Researcher: The target is Death on curing protein (Doc toxin), from a hydrothermal vent metagenome, possibly just one domain of it: MKKYIVEILDNAIVEIENITDYIAEDSVTNALNWYEDITEKIRSLDSMPERCPIADENPYFDFEVHCLLVSDYRVLYRINGNKVEILHIKHPRMNR

The starting nanobody, numbered sequentially like the target, is: EVQLVESGGGLVQAGGSLRLSCVASGITSRFLALAWYRQPPGNERDWVATILGKITADADSVKGRFTVSRDNAKNTLYLQMNSLEPEDTATYYCWDQLFVIWGQGTLVTVSS

Structure prediction before any mutation:
Amino acid sequence: MKKYIVEILDNAIVEIENITDYIAEDSVTNALNWYEDITEKIRSLDSMPERCPIADENPYFDFEVHCLLVSDYRVLYRINGNKVEILHIKHPRMNR
Amino acid sequence: EVQLVESGGGLVQAGGSLRLSCVASGITSRFLALAWYRQPPGNERDWVATILGKITADADSVKGRFTVSRDNAKNTLYLQMNSLEPEDTATYYCWDQLFVIWGQGTLVTVSS
């Protein structure tokens, strides 16, 4: 079974930090729990990353983009050789 | 390869201060969240403090005495420890959940 190197790109890192800051306005505990959950789910993409469907956003990219759903958040990623590159974290109530 | 290296530990009198550093290296992107844990002699590791984005959290046992901060330009996490007590004696570790890595630790000994 092939294992992939999961890499979170800078734009996605910024988005994760912004989301945690937003959640923390109500609850620091919830923000930290969310961070633990989202990072655990992202790391699981080291195995069988093809399992997630093509993202609705794919037409806006020059390459194939998949979507992992974590609660209401959509994790957009690409499979690039032996790497899974996390491109964006999207939420329905956030502007693109 | 990703590495976390702690420094700044040592022997200090009760009531004194130390500043610990944790330098992250070997990454292609910056760290998201870093945490400090400590392991007193003969005990398990206990959470001390975490910084993630703009938020910080710390354990009740160190609240008001320890301050966690981060310098993203240097990929460095700091722990400012004030009003140290003998019970703070421990090996202090830096932790990153994203990469699932620990530093090797830096020993802090607080004499009575």
């Amino acid at each position: 079974m092939k294992k992939y190197i999961v890499e979170i790109l800078d734009n996605a890192i910024v988005e994760i930090e912004n989301i945690t800051d937003y959640i923390a306005e109500d609850s620091v505990t919830n923000a930290l729990n969310w961070y633990e959950d989202i990072t655990e789910k992202i790391r699981s993409l080291d195995s069988m990353p093809e399992r997630c469907p093509i993202a609705d956003e794919n037409p806006y990219f020059d390459f194939e983009v998949h979507c992992l759903l974590v609660s209401d958040y959509r994790v957009l990623y690409r499979i690039n050789g032996n790497k899974v590159e996390i491109l964006h974290i999207k939420h329905p109530r956030m502007n693109r | 390869e990703v590495q976390l290296v702690e420094s700044g530990g040592g022997l200090v009198q009760a009531g004194g201060s130390l500043r610990l550093s944790c330098v992250a290296s070997g990454i292609t992107s910056r760290f998201l969240a870093l945490a400090w844990y400590r392991q007193p002699p003969g005990n398990e590791r206990d959470w001390v403090a975490t910084i993630l984005g703009k938020i910080t959290a710390d354990a009740d046992s160190v609240k008001g005495r320890f301050t966690v901060s981060r310098d993203n330009a240097k990929n460095t996490l700091y722990l400012q420890m004030n009003s140290l007590e003998p019970e703070d004696t421990a090996t202090y570790y830096c932790w990153d959940q994203l990469f699932v890595i620990w530093g090797q630790g830096t020993l802090v000994t607080v004499s009575s």

Modeller: All the structures and binding effects here come from computer prediction rather than laboratory measurement.

Researcher: Binder Ala57, in CDR2, only grazes target Val28 and Leu32. What would you expect A57E to do to binding strength, if anything?

Modeller: Probably weaken it. The glutamate rests on Val28, while binder Gln97 trades its contacts with target Glu36 for packing on target Tyr35. A charge may be unwelcome beside these nonpolar residues.

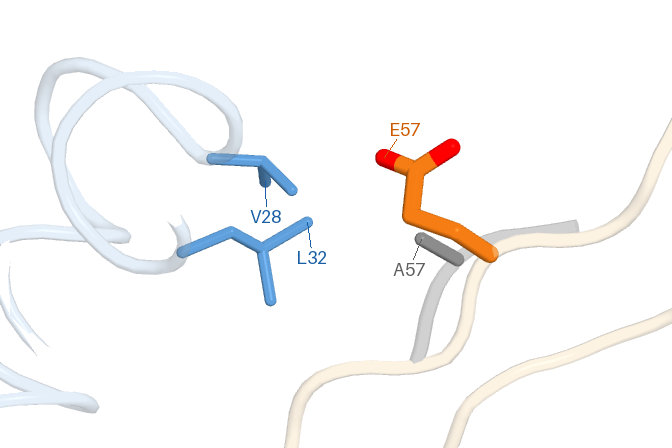
A57E near target Val28 and Leu32, with the old side chain gray, the new one orange and target residues blue. Throughout, dashed lines are the polar contacts of just the one model drawn; some don't hold up in repeat predictions, and the text doesn't count them.

Researcher: Binder Ala33 in CDR1 touches target Tyr35, and binder Leu98 in CDR3 touches target Ile8 and Thr39. Would an A33L/L98W variant beat the starting design?

Modeller: Most likely, yes, so it becomes the best design so far. Leu33 keeps the Tyr35 contact. Trp98 adds target Val6, Ile42 and Arg43, with a backbone hydrogen bond to Arg43. Its broad ring plausibly buries more nonpolar surface, though the two replacements share the credit.

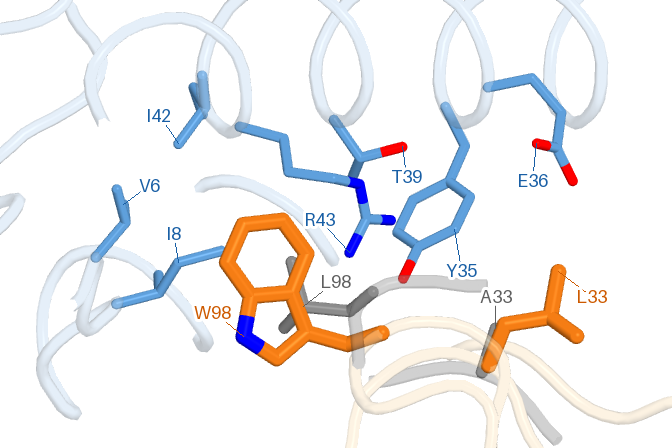
A33L/L98W with target Val6, Ile8, Tyr35, Thr39, Ile42 and Arg43.

Researcher: Binder Leu33 now lies against target Tyr35. Hypothetically, would L33V make binding worse or better?

Modeller: Worse, by prediction. Valine still reaches Tyr35, but binder Gln97 loses its hydrogen bond to target Thr39. The shorter side chain may support the neighbouring CDR3 less well.

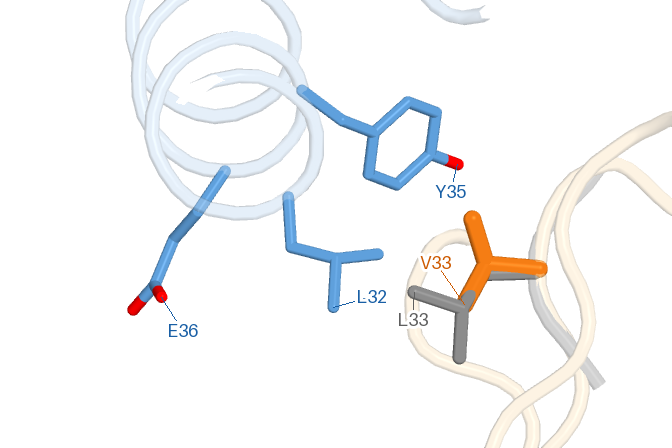
L33V with target Leu32, Tyr35 and Glu36.

Researcher: In CDR2, binder Leu52 sits against target Thr20, Leu32 and Tyr35, while binder Gly53 skims target Asp21. Does L52D/G53N gain or lose affinity?

Modeller: It is predicted to lose a great deal, and no reliable bound arrangement emerges. Burying aspartate on a largely nonpolar patch is probably costly, but losing the flexible glycine could also matter.

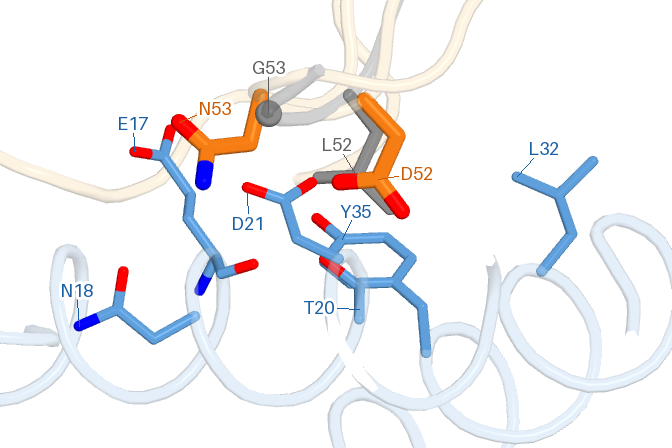
L52D/G53N laid onto the earlier design's pose, with target Thr20, Asp21, Leu32 and Tyr35.

Researcher: Starting from that same leucine and glycine, what would you expect from L52F/G53V?

Modeller: Probably weaker binding. Phe52 keeps leucine's partners and adds target Ala31, and Val53 meets target Glu17, Thr20 and Tyr35. Binder Gln97, however, slips off Tyr35. The added contacts don't explain the loss; either replacement might crowd the site or strain the loop.

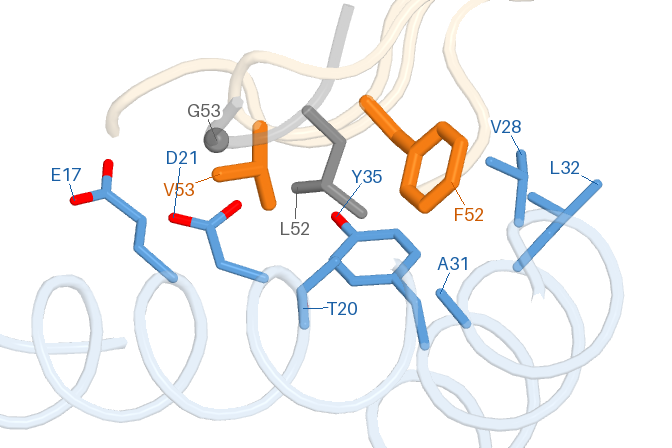
L52F/G53V with target Glu17, Thr20, Ala31, Leu32 and Tyr35.

Researcher: Binder Ile55, also in CDR2, contacts target Thr20, Ala24 and Leu32. Would an I55Q variant outdo the best design so far?

Modeller: Probably not; they'd be about even, so isoleucine stays. Glutamine keeps Ala24 and hydrogen-bonds to target Asp21, which may offset the packing it gives up.

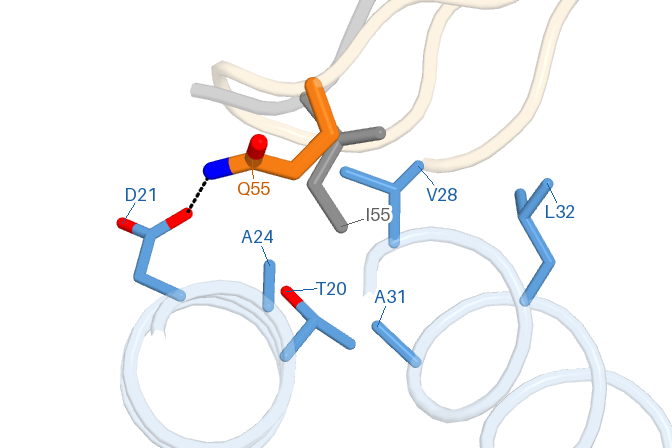
I55Q with target Thr20, Asp21, Ala24 and Leu32.

Researcher: Would L52K, replacing the binder leucine that meets target Thr20, Leu32 and Tyr35, make binding worse or better?

Modeller: Far worse in the prediction, which cannot place the binder with confidence. This replacement comes alone, so it suggests that the patch tolerates a charge poorly, even on a long hydrocarbon stem.

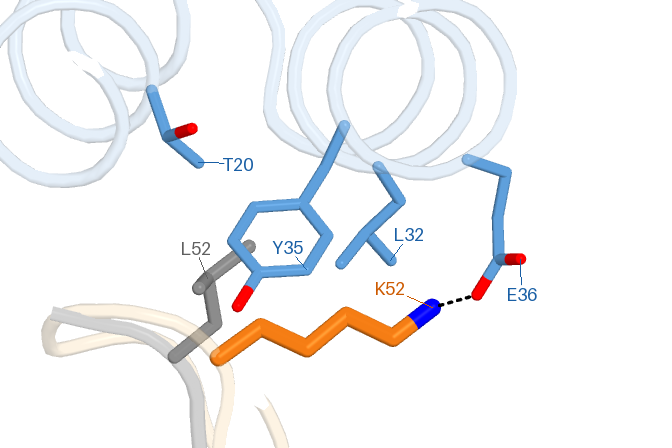
L52K with target Thr20, Leu32, Tyr35 and Glu36.

Researcher: Binder Trp98 spans target Val6, Ile8, Thr39, Ile42 and Arg43. Is affinity gained or lost with W98V?

Modeller: The computed affinity falls steeply, and the binder's position becomes uncertain. Valine is hydrophobic too, but presumably much too small to bridge the target's strand and helix as tryptophan does.

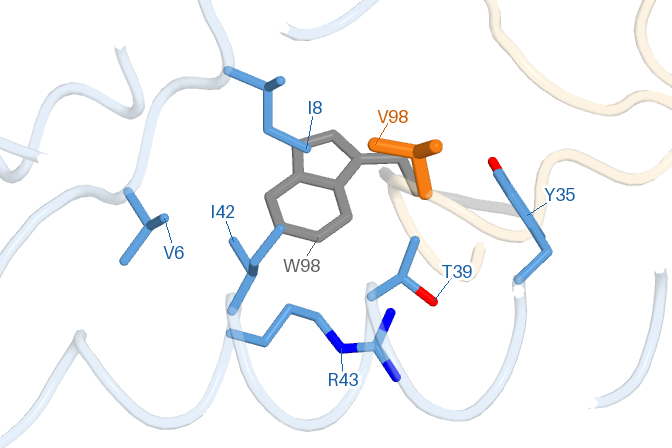
W98V with target Val6, Ile8, Thr39, Ile42 and Arg43.

Researcher: What should L33P do to binding, given that binder Leu33 leans on target Tyr35?

Modeller: Probably weaken it. Proline touches Tyr35 as well, so the contacts offer no explanation. Like valine, it has less reach than leucine, and it also constrains the backbone.

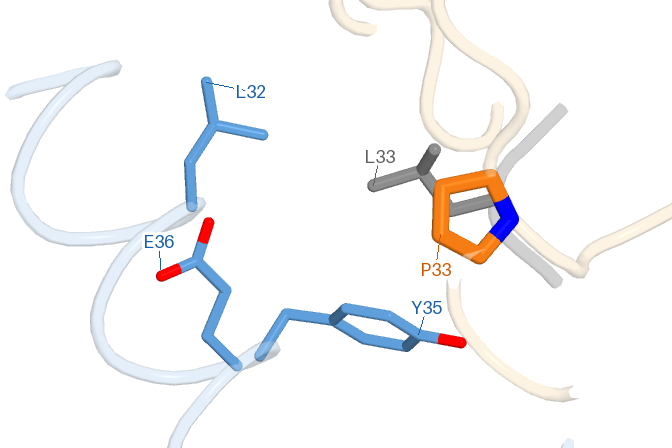
L33P with target Leu32, Tyr35 and Glu36.

Researcher: Binder Gln97, in CDR3, packs against target Tyr35 and hydrogen-bonds to it and to target Thr39. If Q97E were built, would it beat the best design so far?

Modeller: Probably not; the two come out level, and glutamine stays. Glutamate keeps the Tyr35 contacts, loses the Thr39 bond, and gains a salt bridge and backbone hydrogen bond with target Arg43. Those gains may only repay the lost bond and the cost of stripping water from a charge.

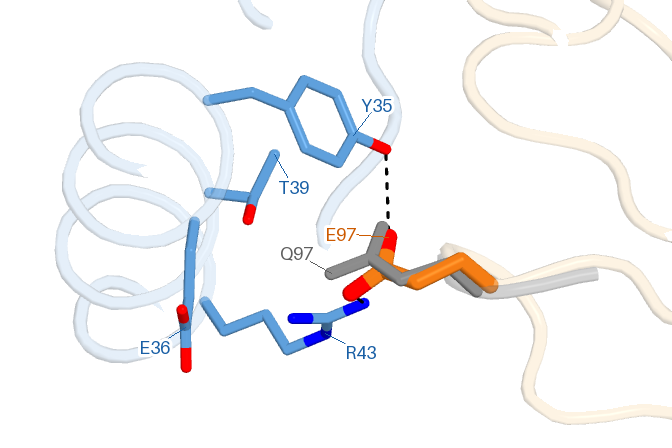
Q97E with target Tyr35, Thr39 and Arg43.

Researcher: Binder Leu52 still covers target Thr20, Leu32 and Tyr35. Would L52N bind worse or better?

Modeller: Much worse, as modelled. Asparagine holds Leu32 and Tyr35 but loses Thr20, and binder Gln97 stops packing against Tyr35. Since asparagine is neutral and near leucine's size, polarity itself seems to be the trouble.

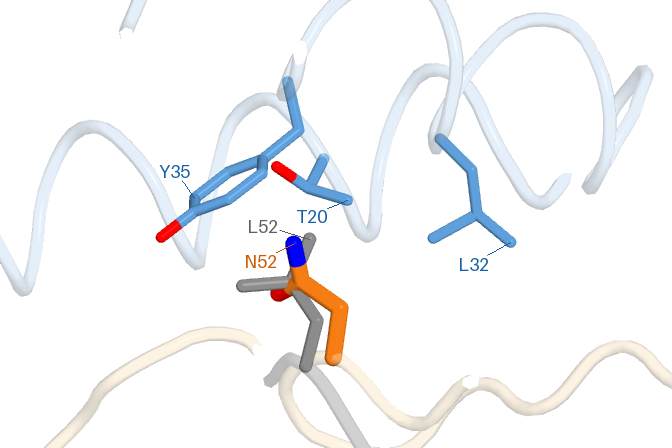
L52N with target Thr20, Leu32 and Tyr35.

Researcher: Does I55L gain or lose affinity? The binder's isoleucine there touches target Thr20, Ala24 and Leu32.

Modeller: It gains predicted affinity and is carried forward. Leucine keeps Thr20 and Ala24 but drops Leu32, and binder Gln97 no longer packs against target Tyr35. Contacts don't account for the gain; moving the side chain's branch outward may suit the loop better.

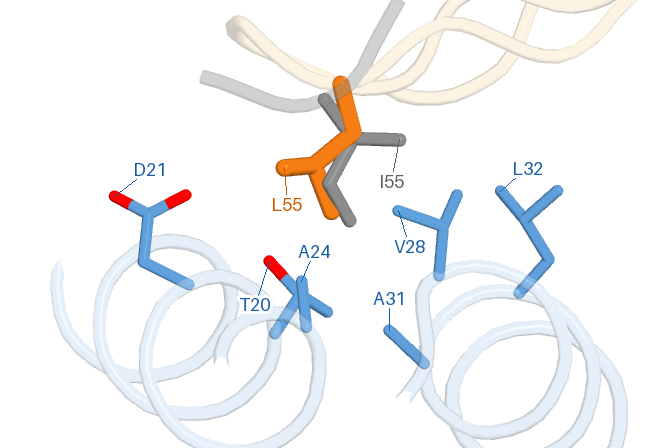
I55L with target Thr20, Ala24 and Leu32.

Researcher: Binder Lys54, in CDR2, just brushes target Asp21. What would you expect K54R to do?

Modeller: Probably nothing, so lysine remains. Arginine forms a salt bridge with Asp21, but such pairs often contribute little when water competes for both partners.

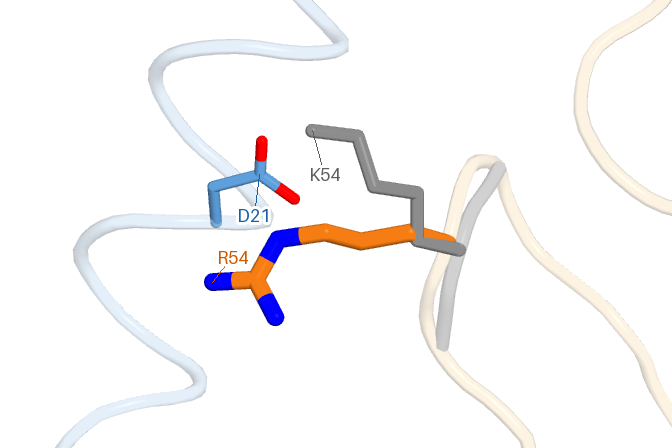
K54R with target Asp21.

Researcher: Binder Arg30, in CDR1, now makes a salt bridge with target Asp10 and lies against target Ile13. Would R30S surpass the best design so far?

Modeller: Most likely, yes, and it takes over that place. Serine makes no lasting target contact. Elsewhere, binder Phe31 gains target Thr20 as binder Leu55 loses it, and binder Gln97 meets target Glu36. Removing the long arginine may let CDR1 settle more favorably.

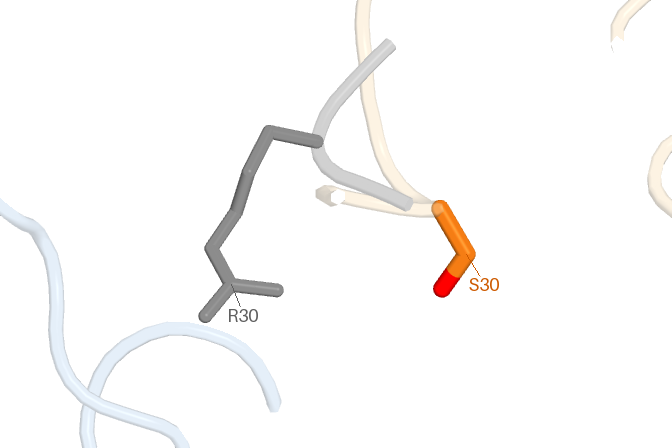
R30S, with the old binder laid onto the new pose and no target residue near enough to draw.

Researcher: Binder Phe31 contacts target Ile16, Glu17, Thr20 and Tyr35, with a backbone hydrogen bond to Tyr35. Binder Leu52 now touches target Leu32 and Tyr35. Would F31Y/L52Q be worse or better?

Modeller: Far worse, the prediction says. Tyr31 keeps the hydrogen bond but packs only against target Ile13, and Gln52 retains only Tyr35. Both bring polar groups to largely nonpolar contacts. That fits the other results at position 52, though either replacement could be responsible.

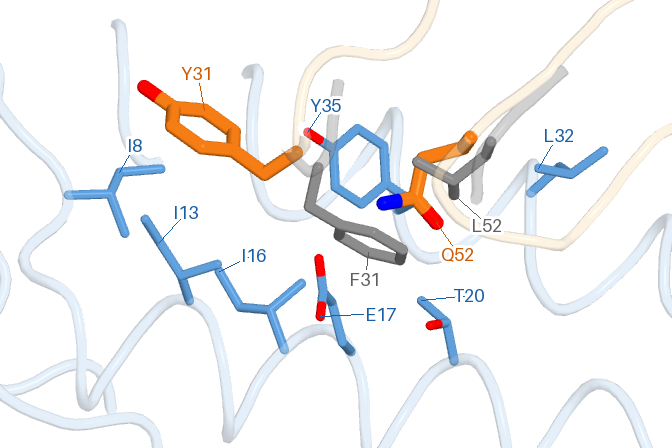
F31Y/L52Q with target Ile13, Ile16, Glu17, Thr20, Leu32 and Tyr35.

Researcher: With binder Trp98 still across target Val6, Ile8, Thr39, Ile42 and Arg43, does W98E gain or lose affinity?

Modeller: A large loss is expected. Glutamate makes only glancing contact with target Ile8, Tyr35 and Arg43. The nearby positive charge apparently cannot make up for losing the ring's broad packing.

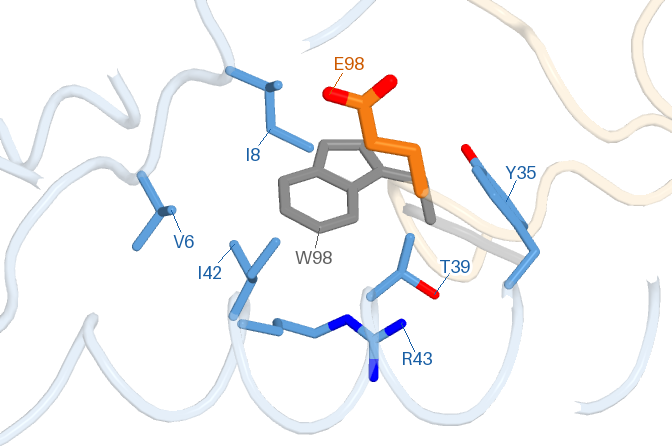
W98E with target Val6, Ile8, Tyr35, Ile42 and Arg43.

Researcher: In CDR1, binder Ser29 hardly reaches target Ile13, and binder Leu32 only grazes target Tyr35. What would S29E/L32V do to binding?

Modeller: Probably nothing, and the pair is not kept. Both new residues make the same faint contacts, suggesting that these positions bear little load.

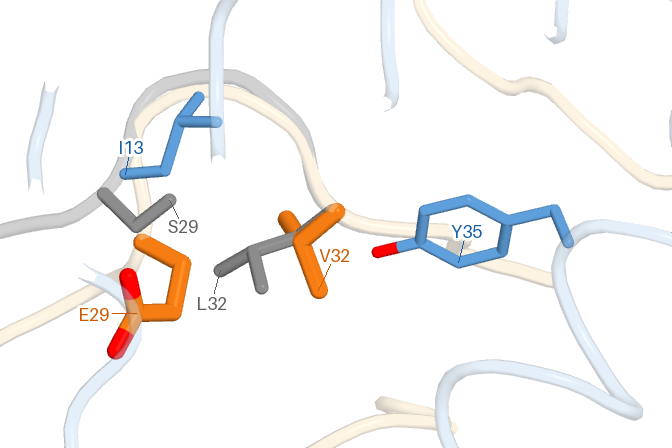
S29E/L32V with target Ile13 and Tyr35.

Researcher: Which design is best overall?

Modeller: The one carrying R30S/A33L/I55L/L98W. It is predicted to bind far better than the start, with a confidently modelled interface.

Its sequence is: EVQLVESGGGLVQAGGSLRLSCVASGITSSFLLLAWYRQPPGNERDWVATILGKLTADADSVKGRFTVSRDNAKNTLYLQMNSLEPEDTATYYCWDQWFVIWGQGTLVTVSS

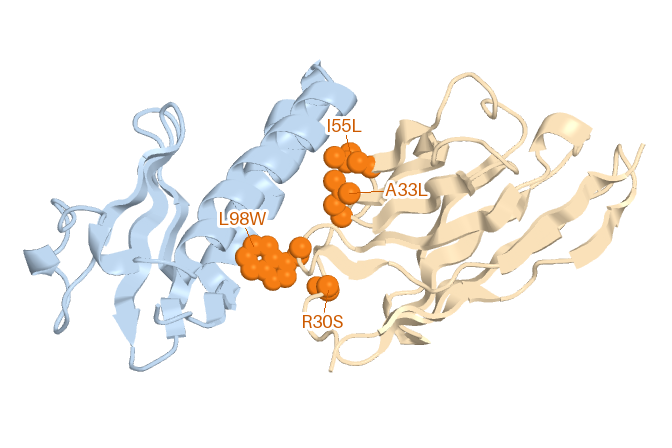
The final complex, with the target pale blue, the binder pale orange and side chains differing from the start as orange spheres.

Researcher: What does this target want from a binder?

Modeller: The predictions favor hydrophobic side chains of the right shape. At binder position 98, they favor a large aromatic, tryptophan, covering target Val6, Ile8, Thr39, Ile42 and Arg43. Around target Tyr35, they favor binder Phe31, Leu33 and Leu52, with Leu52 also meeting target Leu32. Binder Leu55 ends up against target Ala24 and Val28. Position 97 accepts glutamine or glutamate for polar contacts, and a small serine suits position 30 better than arginine.

They argue against polar or charged residues at binder position 52, valine or glutamate at 98, valine or proline at 33, and glutamate at 57. Salt bridges are a poor guide here: adding one at 54 or 97 leaves predicted binding about level, while the replacement that removes one at 30 improves it.